Designing a Nanobody Against Marivivens Acetolactate Synthase

A protein surface that mixes charged and greasy side chains poses a problem: a binder must cover the nonpolar patches without leaving nearby charges short of partners. The site studied here, on acetolactate synthase from Marivivens (possibly a single domain of it), set arginines and glutamates among phenylalanines and prolines, largely on strands and loops. All complexes were modelled, so both structures and binding outcomes were predictions rather than measurements.

Target sequence: MPSGLSVTLHEVIAEEGLTRFRFIAPAIADLDYADVSADIATLCETVAIPSLDEGVEQVVISLSAEIVPFGETAPEITQFFDPFVIEDGRCMWEPF

Starting nanobody sequence: DVQLVESGGGLVQPGGSLRLSCAASGDGVIFLLAGWYRQAPGKQRELVATILYNGSTIYADSVKGRFTISRDNAKNTVYLQMNSLRPEDTAVYYCNADIRDAHGNQGEYWGQGTLVTVSS

The two are predicted to dock like this:
């Protein structure tokens, strides 16, 4: 990863038009978003893009310091997210 | 901590409309992604609609043309306008959001659920 971060993909949730790639990275507990934003974008381009099903329009890349089951709120666990719009086989992140 | 509070559920006849609201507590909250899921009895939770911070939306095929997701950033609120409701839309509807709070912390949050019943 760009930051040297070690990540493990632990869950892929494929929904209609949206796919979430959920990674575990224990070291982020001591980091902030600026430390890992490039890693998240890299994961979208290198992991998500090659494995997307046809018709997926949105991708969410998440990093969590620990496993958080999907559907649960766990504010005590460090997490970082970026959503992407998929255009021409590329991960597009647009500022507001 | 941020809390998501849903409202607007209820009983409605087929063909009717409801508007669900999901308000995030706290100042300076940013929705990176927000959406609605629903869970009917004995079924798994399924995606209904999402909206990204840039306004990009996705709808499940079963609701396209009938439901509209929107948001009001000034009120930290996400809406689901549900028109032409059918009995199969009966479910508990959950708000879900990936949020950055005023302190820069990020998290994935879920509301408590609001029941929508479509029945004659």
């Amino acid at each position: 990863m760009p930051s040297g971060l070690s990540v493990t993909l632990h869950e892929v949730i494929a929904e209609e038009g949206l796919t979430r790639f959920r990674f575990i990275a224990p070291a982020i507990a001591d980091l902030d978003y600026a430390d890992v934003s490039a890693d998240i974008a890299t994961l979208c381009e290198t992991v998500a893009i090659p494995s997307l099903d046809e018709g997926v329009e949105q991708v969410v890349i998440s990093l969590s310091a620990e496993i958080v089951p999907f559907g649960e709120t766990a504010p005590e666990i460090t997490q970082f997210f970026d959503p992407f719009v998929i255009e021409d086989g590329r991960c597009m992140w647009e500022p507001f | 901590d941020v809390q998501l509070v849903e409202s607007g559920g209820g009983l409605v006849q087929p063909g009717g409309s409801l508007r669900l609201s999901c308000a995030a507590s706290g100042d300076g909250v940013i929705f990176l992604l927000a959406g609605w899921y629903r869970q009917a009895p004995g079924k798994q939770r399924e995606l209904v609609a999402t909206i990204l911070y840039n306004g990009s939306t996705i709808y499940a095929d079963s609701v396209k043309g009938r439901f509209t997701i929107s948001r009001d950033n000034a009120k930290n609120t996400v809406y689901l306008q549900m028109n032409s409701l059918r009995p199969e839309d009966t479910a508990v509807y959950y708000c879900n959001a990936d949020i950055r709070d005023a302190h820069g912390n990020q998290g994935e949050y879920w509301g408590q659920g609001t029941l929508v019943t479509v029945s004659s």

Residues are numbered sequentially along each chain, not by an antibody scheme. Every replacement was made in the nanobody, and each variant was built on and compared with the current lead, initially the starting design.

The first variant, T57S, altered a CDR2 threonine that only grazed the target's Glu57 and Gln58. The modelled interface was essentially unchanged. Serine was equally peripheral, suggesting that the missing methyl group had contributed little.

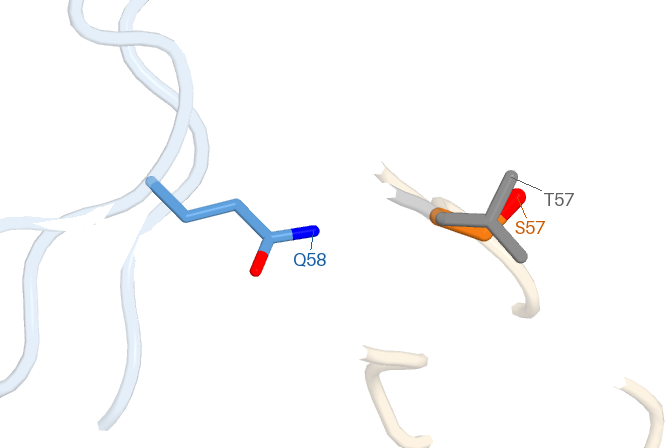
T57S near the target's Gln58, with the old side chain in gray, the new one in orange and target residues in blue. These views use one predicted model apiece and draw its polar contacts as dashes; only those that persist from model to model count as bonds in the text.

Next door, S56D replaced a serine whose backbone hydrogen-bonded to the target's Gln58. The variant ranked level with the lead. Aspartate only brushed Gln58 and Val85, and the bond disappeared, as did one from the binder's Thr50 to Gln58. Neither seemed essential.

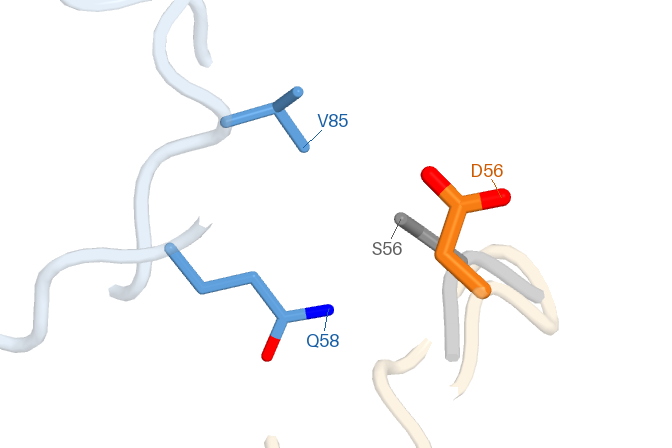
S56D with the target's Gln58 and Val85.

Y53K and Y109Q were tested together. In CDR2, Tyr53 had rested against the target's Pro83, Glu94 and Phe96 and hydrogen-bonded to the Glu94 backbone; in CDR3, Tyr109 had lain against the target's Thr73. The modelled interface deteriorated. Lysine kept only the Phe96 contact, and glutamine scarcely reached Thr73. Lost aromatic packing was a plausible cause, though either replacement could have been responsible.

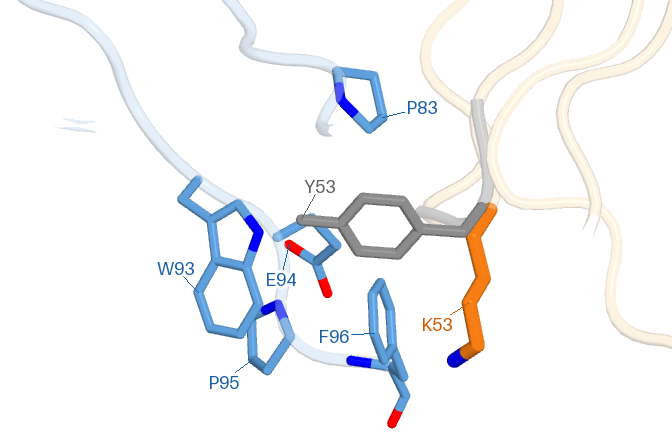
Y53K with the target's Pro83, Trp93, Glu94, Pro95 and Phe96.

I58T changed a CDR2 isoleucine that contacted the target's Gly17, Leu18, Glu57 and Gln58. The ranking held steady. The smaller, more polar threonine retained only Glu57 and Gln58, so the reach toward Gly17 and Leu18 appeared dispensable.

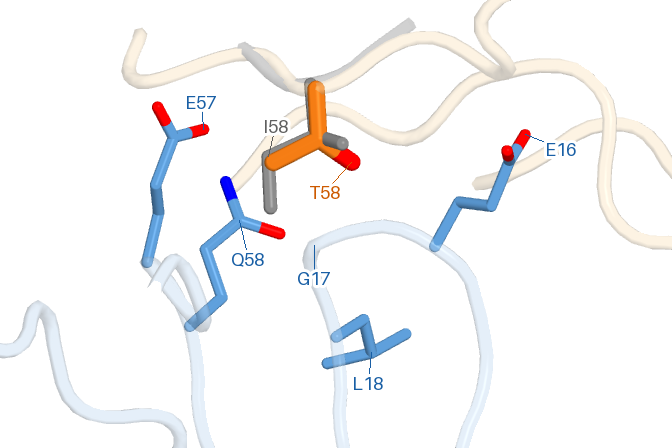
I58T with the target's Glu16, Gly17, Leu18, Glu57 and Gln58.

In CDR1, L32M replaced a leucine lying against the target's Pro83. This made no appreciable difference to the ranking. Flexible methionine also reached Phe81 and Phe96, but the binder's Glu108 lost contact with Phe81, perhaps offsetting the gain.

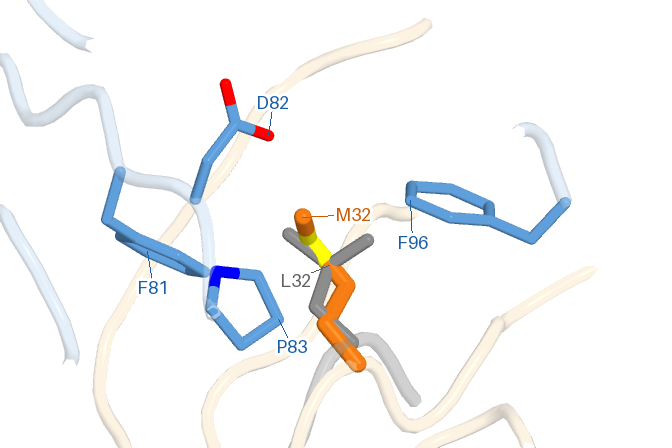
L32M with the target's Phe81, Asp82, Pro83 and Phe96.

L32W put a much larger side chain in place of that same leucine beside Pro83. The variant ranked alongside the lead. Tryptophan met the target's Phe81, Pro83, Trp93 and Pro95 and hydrogen-bonded to Asp82, while Glu108 of the binder again left Phe81. The position apparently had room for bulk without rewarding it.

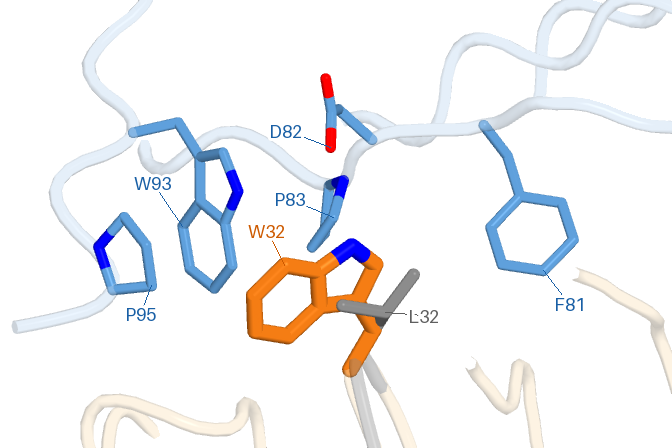
L32W with the target's Phe81, Asp82, Pro83, Trp93 and Pro95.

T50N and S56A changed two CDR2 residues that hydrogen-bonded to the target's Gln58, the serine through its backbone. The modelled interface neither improved nor deteriorated. Asparagine kept a bond to Gln58 and added contact with Leu18, whereas alanine made only glancing contact with Gln58. The amide seemed an adequate substitute for threonine's hydroxyl.

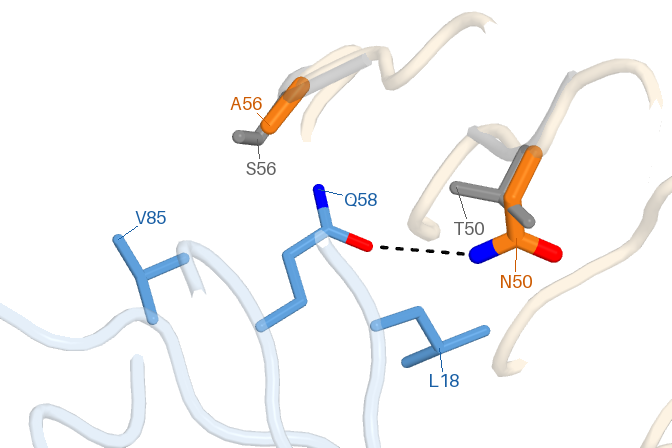
T50N and S56A with the target's Leu18, Gln58 and Val85.

N54L replaced a CDR2 asparagine at the fringe of the target's Val85 and Glu94. The ranking stayed about where it was. Leucine lay against Glu94 and bonded to it through the backbone, and the binder's Leu52 also reached Glu94. These added contacts brought no evident predicted benefit.

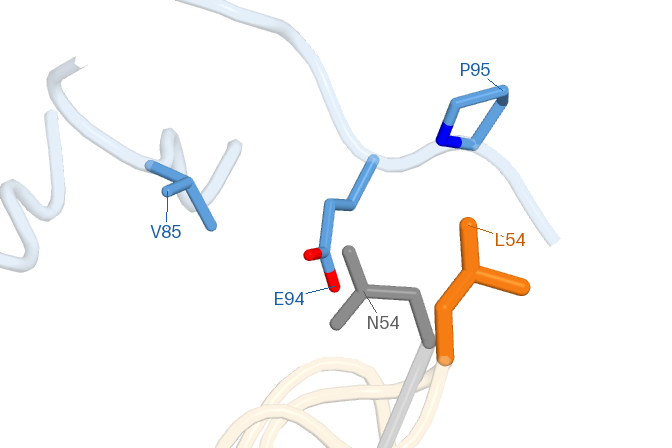
N54L with the target's Val85, Glu94 and Pro95.

Y53W enlarged the ring that touched the target's Pro83, Glu94 and Phe96. The result was comparable to the lead. Tryptophan settled against Pro95 and Phe96 and gave up the bond to the Glu94 backbone, suggesting that a broad aromatic face could serve without that bond.

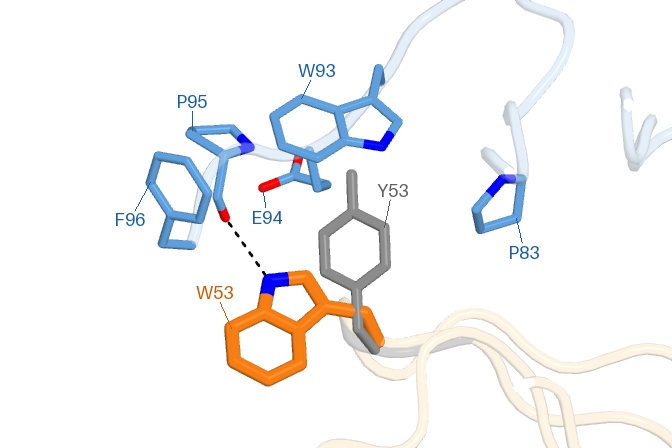
Y53W with the target's Pro83, Trp93, Glu94, Pro95 and Phe96.

I30V shortened a CDR1 isoleucine touching the target's Phe96, and was combined with S56D at the serine bonded to Gln58. The pair left the ranking much the same. Valine still reached Phe96, and aspartate again only skimmed Gln58 and Val85, consistent with its neutral effect alone.

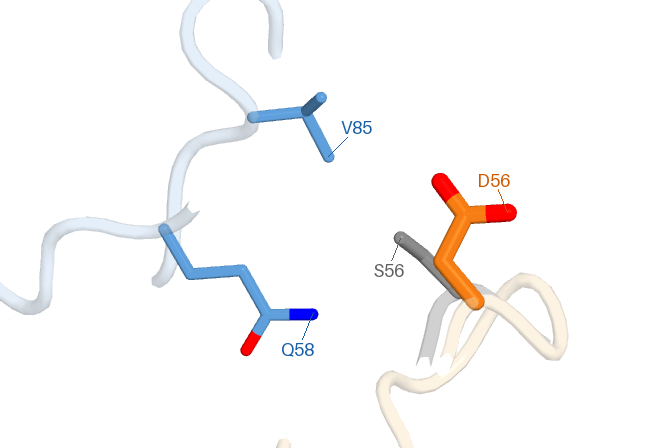
S56D, from the variant also carrying I30V, with the target's Gln58 and Val85.

T57Y placed a ring where threonine had grazed the target's Glu57 and Gln58. The modelled interface was no better or worse. Tyrosine engaged them no more than threonine or serine had, so this side chain probably pointed away from the target.

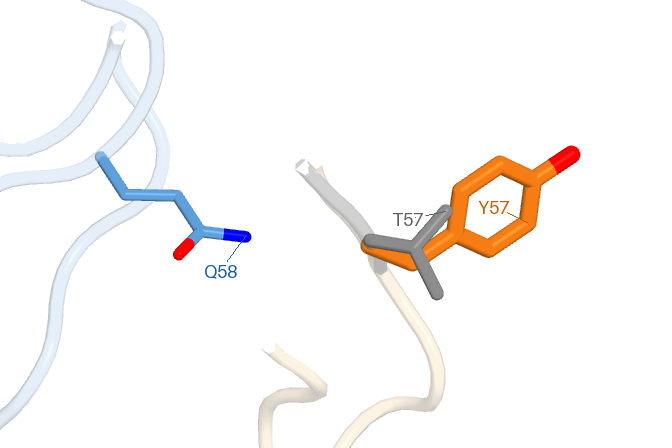
T57Y near the target's Gln58.

S56N and Y109E replaced the serine bonded to the target's Gln58 and the tyrosine resting on Thr73. This variant ranked lower. Asparagine contacted Val85 instead, and glutamate hardly met Thr73. Position 56 had tolerated other replacements, and both variants lacking Tyr109 had fallen behind, so suspicion fell on the loss of that ring, although it was never tested alone.

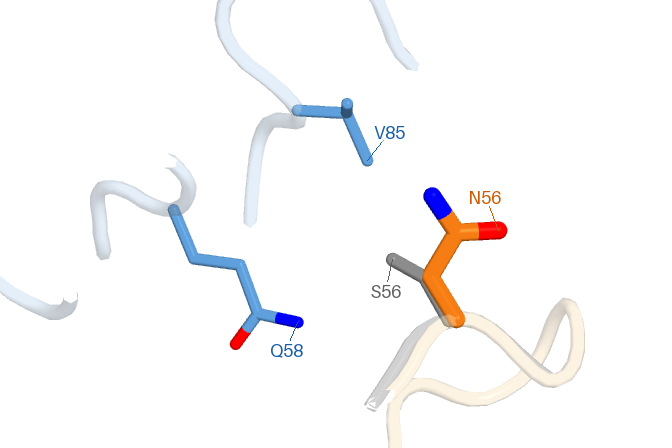
S56N with the target's Gln58 and Val85.

I30V was then tried by itself, trimming the isoleucine beside the target's Phe96. It ranked about even with the starting design, which remained the lead. Valine preserved the contact, so the extra carbon seemed unnecessary. A new salt bridge between the binder's Arg100 and the target's Asp82 did not shift the ranking.

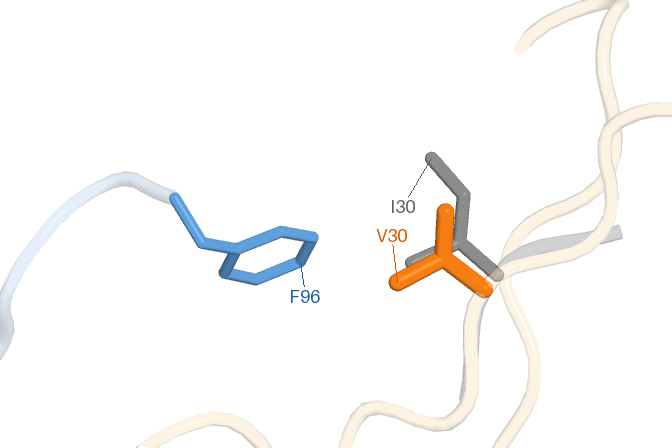
I30V with the target's Phe96.

In CDR3, D98I replaced an aspartate that formed a salt bridge with the target's Arg20 and touched Phe81. The modelled interface improved greatly, and the variant became the current lead. Isoleucine gave up the salt bridge and nestled against Val60 and Phe81. Burying a carboxylate beside such nonpolar groups costs favorable interactions with water, and a hydrocarbon probably avoided that penalty. Arg20 still had a charged partner in the binder's Glu108, which itself lost contact with the target's Phe70.

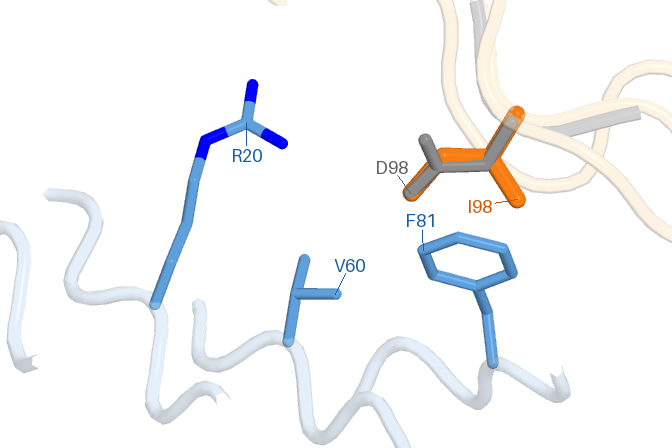
D98I with the target's Arg20, Val60 and Phe81.

On this background, E108D shortened the CDR3 glutamate that paired with the target's Arg20 and Arg22 and touched Phe81. The variant ranked higher and took over as lead, carrying both replacements. Aspartate kept Arg20 and Phe81 but released Arg22, while the binder's Tyr53 lost its contacts with Pro83 and Glu94. These losses did not explain the gain; possibly the shorter side chain held its charge against Arg20 with less loss of flexibility.

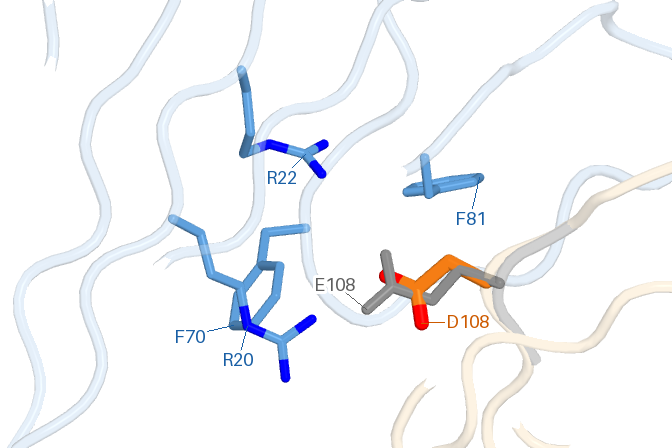
E108D with the target's Arg20, Arg22, Phe70 and Phe81.

L32I and Q106R came next. Leu32 now touched the target's Pro83 and Phe96, while Gln106 in CDR3 lay against Phe80 and hydrogen-bonded to the Phe81 backbone. The modelled interface deteriorated, and neither replacement was kept. Isoleucine retained leucine's contacts. Arginine left Phe80 for the target's Tyr33 and Asp82, forming a salt bridge with the latter, and its backbone bonded to that of Phe81. Meanwhile, CDR2 lost contacts with Gln58 and Leu18. That rearrangement may have outweighed the new charge pair, but the two replacements could not be judged separately.

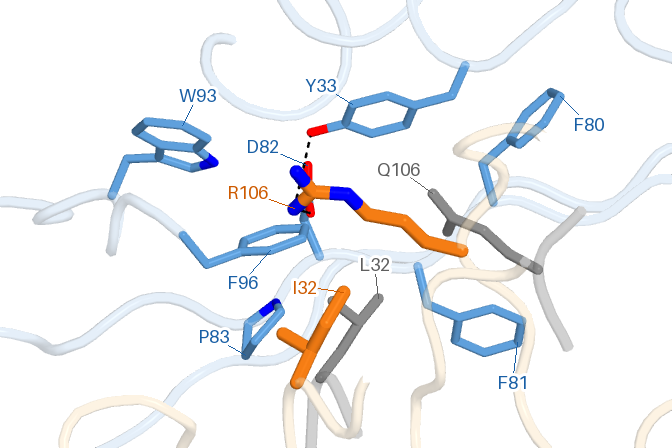
Q106R and L32I with the target's Tyr33, Phe80, Phe81, Asp82, Pro83, Trp93 and Phe96.

L33F and R100Q changed a CDR1 leucine touching the target's Leu18 and a CDR3 arginine touching Phe96. The variant ranked higher and became the lead. Phenylalanine spanned Leu18, Arg20 and Val60, while the binder's Ile58 and Ile98 lost contact with Leu18 and Val60, respectively. Glutamine kept the Phe96 contact. The ring may have filled this patch better, or removing a positive charge may have helped; neither replacement was tested alone.

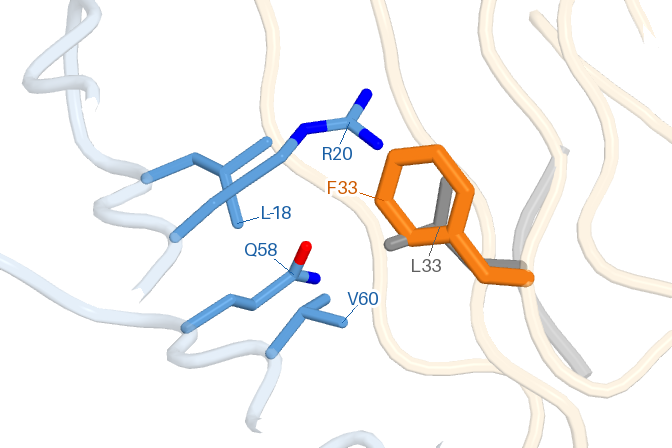
L33F with the target's Leu18, Arg20, Gln58 and Val60.

This was the best design overall. Carrying L33F, D98I, R100Q and E108D, it ranked far higher than the start, and its interface was predicted with confidence.

Final nanobody sequence: DVQLVESGGGLVQPGGSLRLSCAASGDGVIFLFAGWYRQAPGKQRELVATILYNGSTIYADSVKGRFTISRDNAKNTVYLQMNSLRPEDTAVYYCNAIIQDAHGNQGDYWGQGTLVTVSS

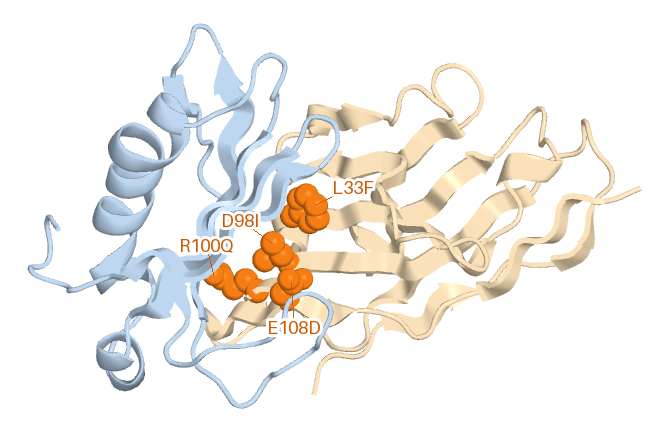
The final complex, with the target in pale blue, the nanobody in pale orange and side chains that differ from the start as orange spheres.

For this target, the predictions favored nonpolar cover over Leu18, Val60 and Phe81, with polar partners retained for the neighboring Arg20. The clearest preference was for isoleucine over aspartate at binder position 98. A short acidic side chain at 108 supplied the salt bridge to Arg20, supported by hydrogen bonds from the binder's Tyr37 and Asn96. Phenylalanine at 33 and glutamine at 100 were favored as a pair.

Around this center, the binder's Tyr53 covered the target's Pro95 and Phe96, Gln106 met Phe80 and Phe81, and Tyr109 lay on Thr73. Framework residues Leu47, against Glu15 and Leu18, and Trp110, along Phe70 to Thr73, also carried the interface but were never varied. Binder positions 30, 54, 57 and 58 tolerated the replacements tried, as 32 and 56 did when changed alone. The predictions argued against exchanging the rings at 53 and 109 for flexible polar side chains and against combining Ile32 with Arg106, though all that evidence came from paired replacements. They also discouraged collecting contacts or salt bridges for their own sake, since the largest single predicted gain came with giving a salt bridge up.